The binder covers a mostly helical face of the toxin RelE from Bifidobacterium, a surface rich in arginines, with alanines and aromatic side chains set among them. Every complex described here is a computed model, and every binding outcome is a prediction drawn from such models rather than a measurement.

Target sequence, which may be one domain of the protein: MLEFEVCASADGSSPFREWMDGLDRRERAKVYATIRNVERYGIGTALRNEWVKKLDADIWEVRAQFGGNAQRAPFFFVCGNTCVIAHGFSKKTPKTPRRELRRAHRIMARYKEERDAYGTI

Starting sequence of the 83-residue minibinder: MKAQLAKLYISYDKALMKYINEKGEEKIEVLDFETFELKPSSEEELEEFEENEEVVVKELEASSDEELEELMYDEVEEYLRNR

Co-folded model of the target and the binder:
Amino acid sequence: MLEFEVCASADGSSPFREWMDGLDRRERAKVYATIRNVERYGIGTALRNEWVKKLDADIWEVRAQFGGNAQRAPFFFVCGNTCVIAHGFSKKTPKTPRRELRRAHRIMARYKEERDAYGTI
Amino acid sequence: MKAQLAKLYISYDKALMKYINEKGEEKIEVLDFETFELKPSSEEELEEFEENEEVVVKELEASSDEELEELMYDEVEEYLRNR
């Protein structure tokens, strides 16, 4: 089974959580439900059900839809079965904007740098 | 205005809510976490759910059917976030 973690600072704040706070409660619940489905059923099933998409060599995204709104949460793998959610965004077009992919890469790089500084997390 | 009372039963794959609506009708509804569709359910399905799954039970109180549904989604989100 996969395990998702949310990228957060020492004070508990995170880009993902701040974004989630701006969503409608049904949209938020759908995002979490999708994440738990990916955890329970694994990456192969998640790809077949379109709950995730691979964006490039390192970055994936969780894909949740409720009503007319598409919610996306880029994530990356660490230590095999552990996934870290970098942030979230609401999408008006089918293609992930380049700025959101660049943001995910910056967050991943910072996460890995901090992990190396403190050793194994 | 009368308070609306509900019992919410949550497990890893769905949530069921039993309540009395604003018209005084007893309702049972199910939210399937795979499809995320809210659909009618029955007392028989609720009994099977409780027998066959490890469920968390929450009691909800609201002033309207709309508010009760909002509270349901809040509890479902909290459950799913904290798993």
């Amino acid at each position: 089974m996969l395990e998702f973690e949310v990228c957060a600072s020492a004070d508990g704040s995170s880009p993902f959580r701040e974004w989630m706070d701006g969503l409608d409660r049904r949209e938020r619940a759908k995002v979490y439900a999708t994440i738990r489905n990916v955890e329970r059923y694994g990456i192969g099933t998640a790809l077949r059900n379109e709950w995730v998409k691979k964006l490039d060599a390192d970055i994936w995204e969780v894909r949740a839809q409720f009503g007319g709104n598409a919610q996306r949460a880029p994530f990356f793998f660490v230590c095999g079965n552990t996934c870290v959610i970098a942030h979230g965004f609401s999408k008006k077009t089918p293609k992930t904007p380049r700025r959101e992919l660049r943001r995910a890469h910056r967050i991943m790089a910072r996460y890995k740098e901090e992990r190396d500084a403190y050793g194994t997390i | 205005m009368k308070a609306q009372l509900a019992k919410l039963y949550i497990s890893y794959d769905k949530a069921l809510m039993k309540y009395i609506n604003e018209k005084g009708e007893e309702k049972i509804e199910v939210l399937d976490f795979e499809t995320f569709e809210l659909k009618p359910s029955s007392e028989e399905e609720l009994e099977e759910f409780e027998e066959n799954e490890e469920v968390v039970v929450k009691e909800l109180e609201a002033s309207s059917d709309e508010e009760l549904e909002e509270l349901m989604y809040d509890e479902v989100e909290e459950y799913l976030r904290n798993r």

At the start, the binder's second helix runs along this face. Its E69 pairs with target R26, its E70 and D74 with target R25, and its E77 with target R28, while its L80 and R81 lie by target Y32 and R36. F36, on the binder's fourth strand, rests against target A29, K30, A33 and F66, and binder loops reach target N37 and R40. Each design is built on the current lead and compared with it, beginning with this sequence. All replacements are in the binder.

F36Y, on the fourth strand, is expected to hurt binding greatly. The phenylalanine sits among target A29, K30, A33 and F66, whereas the tyrosine design cannot be placed reliably on the target. Only a hydroxyl is added, so this largely nonpolar site probably lacks either the room or a hydrogen-bond partner for it.

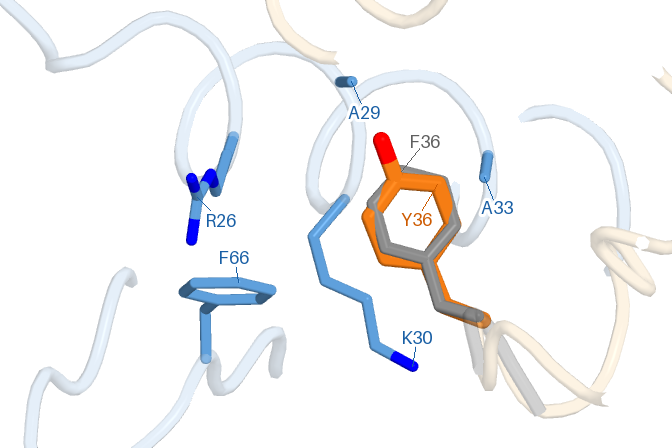
F36Y beside target R26, A29, K30, A33 and F66, with the old side chain in gray, the new one in orange and target residues in blue. Here and below, any dashes link polar atoms that lie close in one sampled model; the discussion ignores those that don't recur across predictions.

With E70D, in the second helix, predicted binding is improved. The glutamate forms a salt bridge with target R25. The shorter aspartate keeps it, adds a backbone hydrogen bond with R25 and also pairs with target R26. Elsewhere, binder E34 comes against target Y41 and hydrogen-bonds to it, so the gain may not be wholly local. This design becomes the current lead.

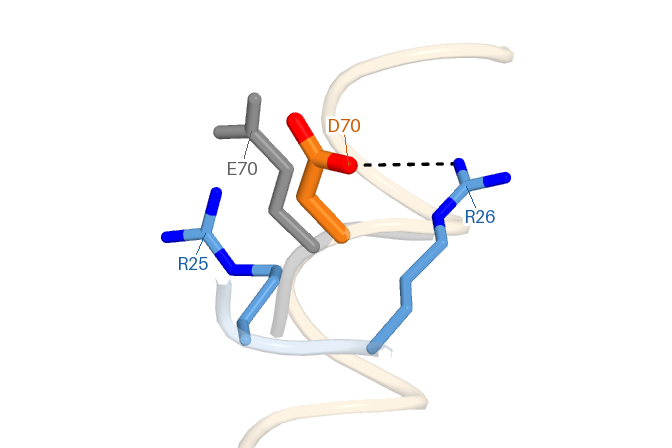
E70D with target R25 and R26.

E34I, in a binder loop, leaves predicted binding about unchanged. Isoleucine still touches target Y41 but cannot make the glutamate's hydrogen bond, and binder R83 gains a salt bridge with target E39. These changes may roughly cancel. The current lead keeps E34.

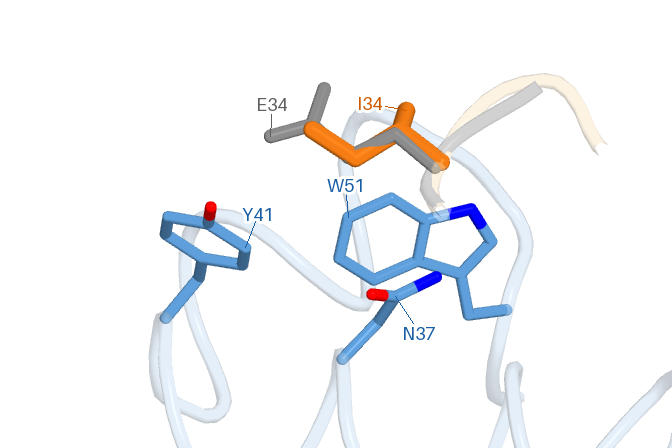
E34I with target N37, Y41 and W51.

The loop replacement D13T is expected to help. The aspartate has no steady contact with the target, and the threonine only grazes target R40, while neighbouring binder Y12 loses its close contact with that arginine. The contacts do not explain the gain. T13 joins D70 in the current lead.

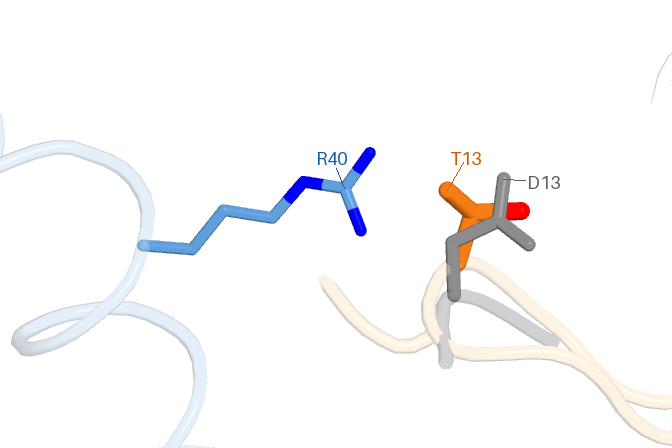
D13T next to target R40.

Shortening an acid in the second helix with E77D reduces predicted binding. Like the glutamate, the aspartate touches target R28, A29 and Y32 and forms a salt bridge with R28. Binder R81, however, now lies close to R28. Repulsion between those positive charges, or a poorer fit of the shorter side chain, could account for the loss. E77 stays.

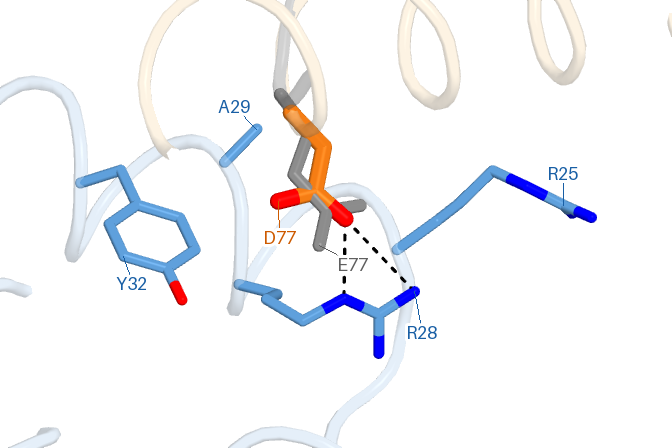
E77D among target R25, R28, A29 and Y32.

E77W puts a large aromatic ring at the same position, and predicted binding is sharply reduced. The model gives no dependable arrangement of the two proteins. Tryptophan cannot replace the salt bridge with target R28, and it may also be too bulky for the space by target A29 and Y32. The design is set aside.

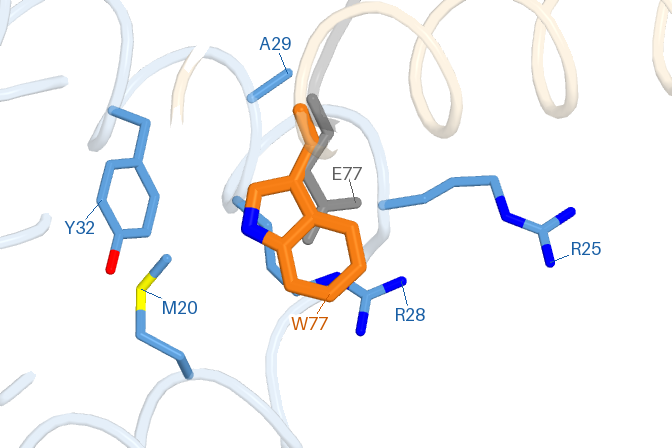
E77W with target M20, R25, R28, A29 and Y32.

The next design combines D70E with E77L and is expected to hurt binding badly. In the current lead, these helix positions pair with target R25, R26 and R28; the new complex is too uncertain for its contacts to be read. Losing the charge at 77 is a plausible cause, but the design also undoes the earlier change at 70, and their effects cannot be separated here. Neither is kept.

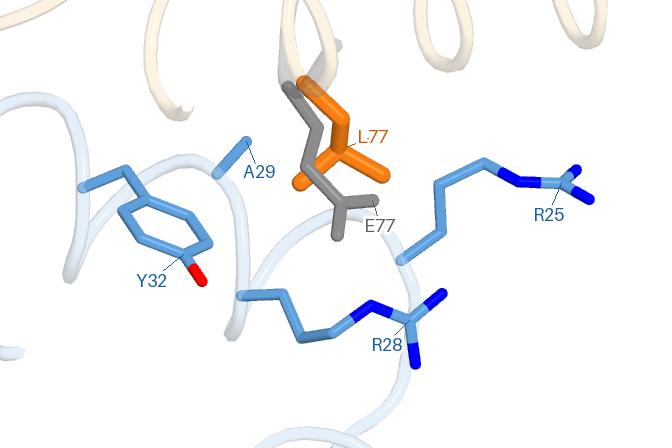
E77L with target R25, R28, A29 and Y32.

F36L and D74I together greatly reduce predicted binding. The first removes the aromatic ring beside target F66, and the second removes an acid that pairs with target R25. No reliable placement emerges, and either replacement, or both, could be responsible. The current lead retains F36 and D74.

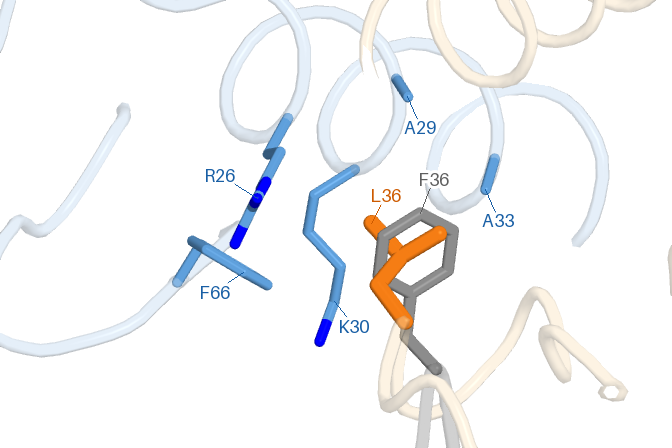
F36L with target R26, A29, K30, A33 and F66.

For F36D, the predicted loss of binding is large, and the binder's position on the target is unresolved. Although target K30 is nearby, aspartate offers little to cover the nonpolar surfaces of target A29, A33 and F66, and burying a charge there would probably be costly. F36 remains.

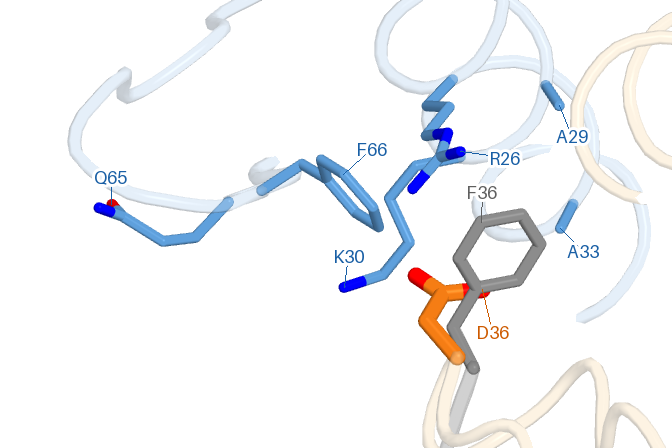
F36D, laid onto the earlier design's pose, with target R26, A29, K30, A33, Q65 and F66.

E34I is tried on the current lead, which now carries T13, and here it is expected to help. The glutamate's hydrogen bond with target Y41 is again lost, but the isoleucine now lies against target W51 as well as Y41. The wider nonpolar contact may be why a previously neutral replacement is favored, although the contacts do not show how T13 would bring that about. I34 is carried forward.

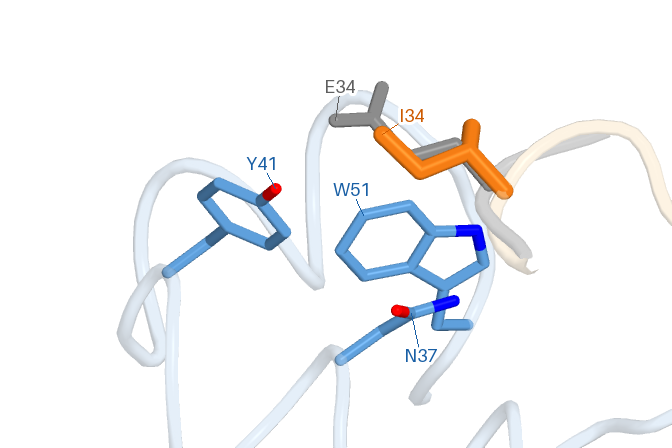
E34I beside target N37, Y41 and W51.

E77Q exchanges the helix acid for an amide, and predicted binding falls steeply. No trustworthy complex is obtained. Glutamine is close to glutamate in size and can still make hydrogen bonds, so the result points to the negative charge facing target R28 as the important feature. The replacement is dropped.

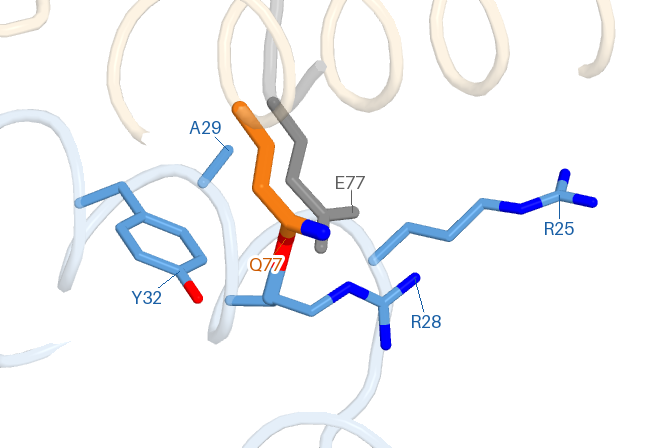
E77Q with target R25, R28, A29 and Y32.

Pairing D74L with E77D is expected to hurt a great deal. L74 still touches target R25 but cannot form a salt bridge, and binder D70 loses its own bridge to that arginine. D77 keeps the contacts of the glutamate, and binder E69 settles against target R26. E77D alone is a milder setback on an earlier lead, which suggests that lost charge pairing at R25 adds to the damage, though D74L is not tested alone. Both replacements are discarded.

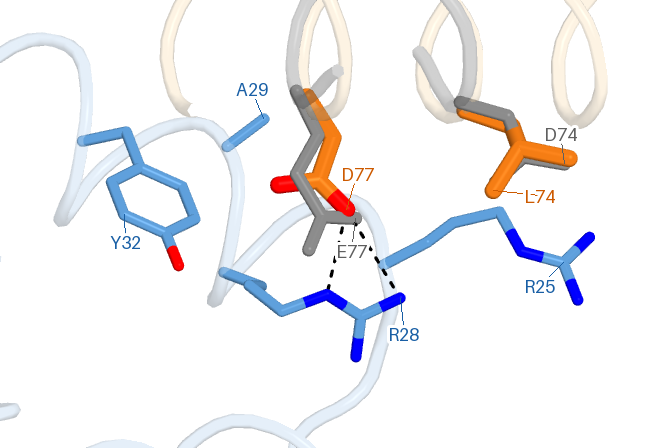
E77D and D74L with target R25, R28, A29 and Y32.

R81Y, near the end of the second helix, strongly reduces predicted binding. Tyrosine preserves both the contact with target Y32 and the backbone hydrogen bond with target R36, so the contacts offer no explanation for the loss. The current lead keeps R81.

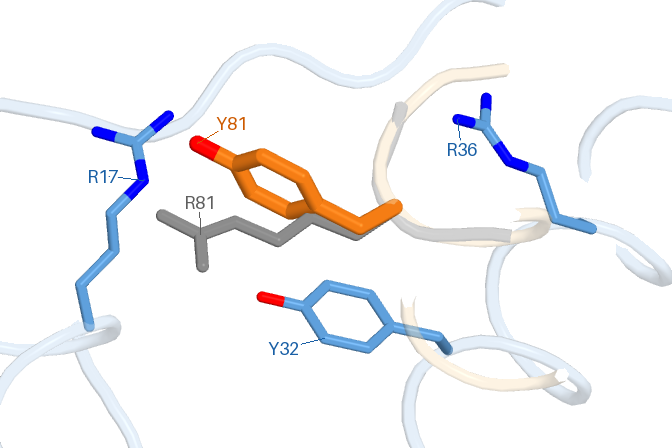
R81Y with target R17, Y32 and R36.

One position earlier, L80P is expected to hurt severely. Leucine lies against target Y32, A33 and R36 and makes a backbone hydrogen bond with R36; proline only touches R36. The binder shifts, its I34 leaves target Y41, and its R81 loses the backbone hydrogen bond with R36, although its Y73 now meets target A29. Proline lacks the backbone NH that a helix uses for hydrogen bonding, so distortion probably compounds the loss of the leucine side chain. L80 is retained.

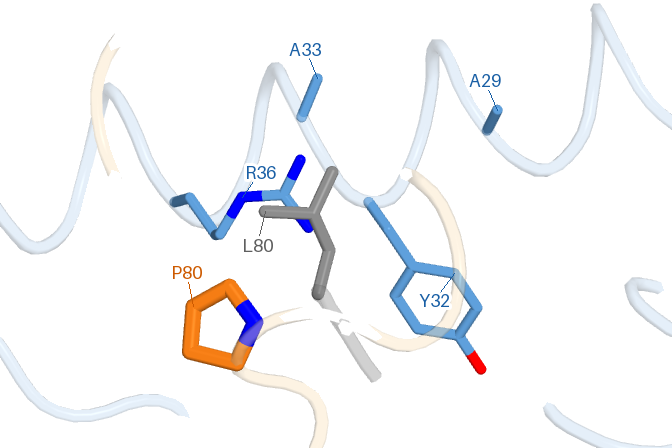
L80P with target A29, Y32, A33 and R36.

Trimming the loop side chain with I34A reduces predicted binding. Where isoleucine rests on target Y41 and W51, alanine only brushes target N37 and W51. A methyl group appears too small to cover this aromatic patch, and I34 stays in the current lead.

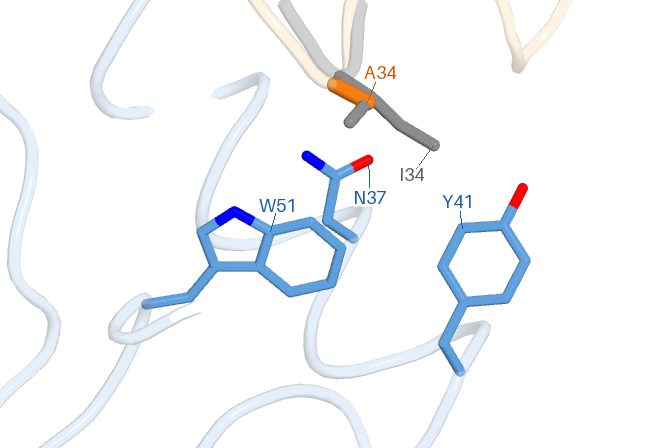
I34A with target N37, Y41 and W51.

When the loop replacements Y12P and I34Y are made together, predicted binding is improved. Position 12 has only a glancing contact with target R40, before and after. Y34 keeps the contacts with target Y41 and W51 and extends to target N49, with which it forms a hydrogen bond. The visible change is therefore at 34, but proline could also stiffen its loop, and neither replacement can be credited alone. Both enter the current lead.

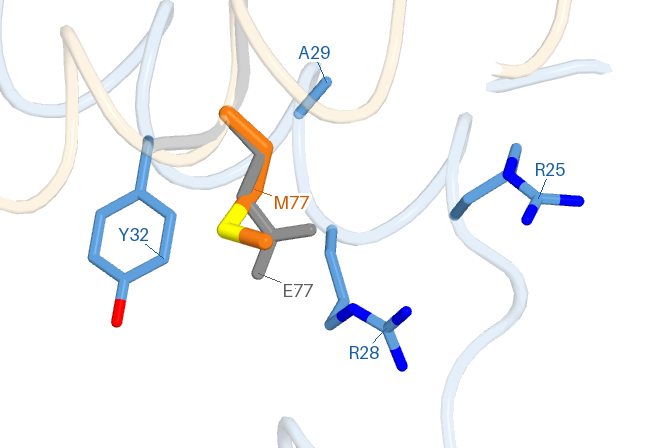
E77M with target R25, R28, A29 and Y32.



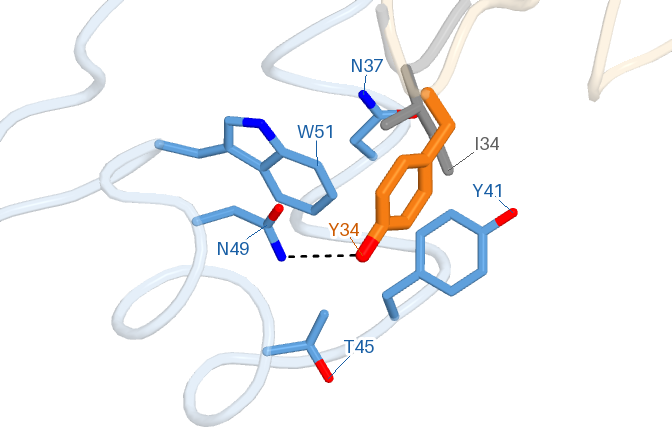
I34Y with target N37, Y41, T45, N49 and W51.

D70E restores the starting residue in the second helix, and predicted binding is essentially unchanged. The glutamate keeps the salt bridge with target R25 and gains a backbone hydrogen bond there, but loses the bridge to target R26. The earlier advantage of aspartate thus seems to depend on the rest of the binder. This result also makes E77L the likelier source of the loss when it is paired with D70E. The current lead keeps D70.

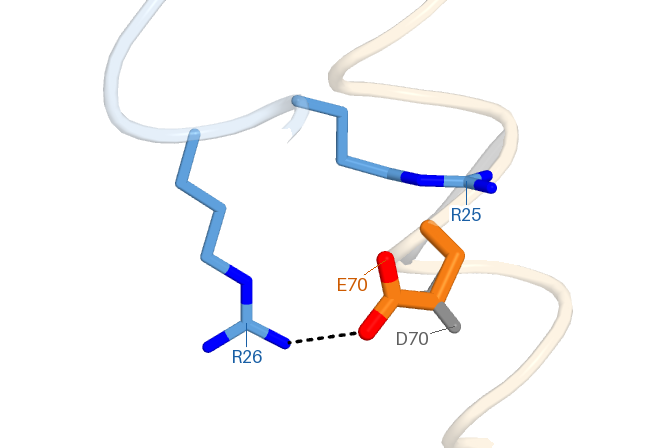
D70E with target R25 and R26.

One design in the series, E77M, falls between I34A and the paired Y12P and I34Y, and it greatly reduces predicted binding against the lead of that stage. Methionine keeps the contacts with target R28, A29 and Y32 but loses the salt bridge with R28, suggesting that filling the space is not enough. It is not kept.

The best design overall carries Y12P, D13T, E34Y and E70D. Its modelled interface is confident, and its predicted binding is far better than that of the start.

Final sequence: MKAQLAKLYISPTKALMKYINEKGEEKIEVLDFYTFELKPSSEEELEEFEENEEVVVKELEASSDEELEDLMYDEVEEYLRNR

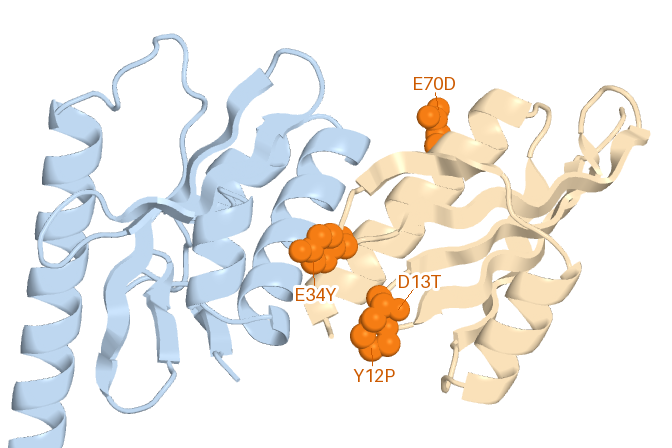
The whole final complex, with the target in pale blue, the binder in pale orange and the side chains that differ from the start as orange spheres.

The predictions favor a binder that meets this target's arginines with a row of helix acids. Binder position 77 calls for glutamate, apparently for both its charge and its reach toward target R28: aspartate is plainly worse, and glutamine, methionine and tryptophan are far worse. Acids at binder 69, 70 and 74 pair with target R25 and R26, and either aspartate or glutamate serves at 70 in the final setting. Both designs with a nonpolar residue at 74 fare poorly, though each carries another replacement.

Beside those charges, the predictions favor phenylalanine at binder 36, against target A29, K30, A33 and F66, and leucine and arginine at binder 80 and 81, by target Y32 and R36. Binder 34 does best with a large side chain that covers target Y41 and W51, such as isoleucine or, alongside P12, a tyrosine that also hydrogen-bonds to target N49. Threonine is favored at binder 13, near target R40, for reasons that remain unclear. The changes to avoid are a hydroxyl or an acid at 36, loss of the charge at 77, proline at 80, tyrosine at 81 and a very small side chain at 34.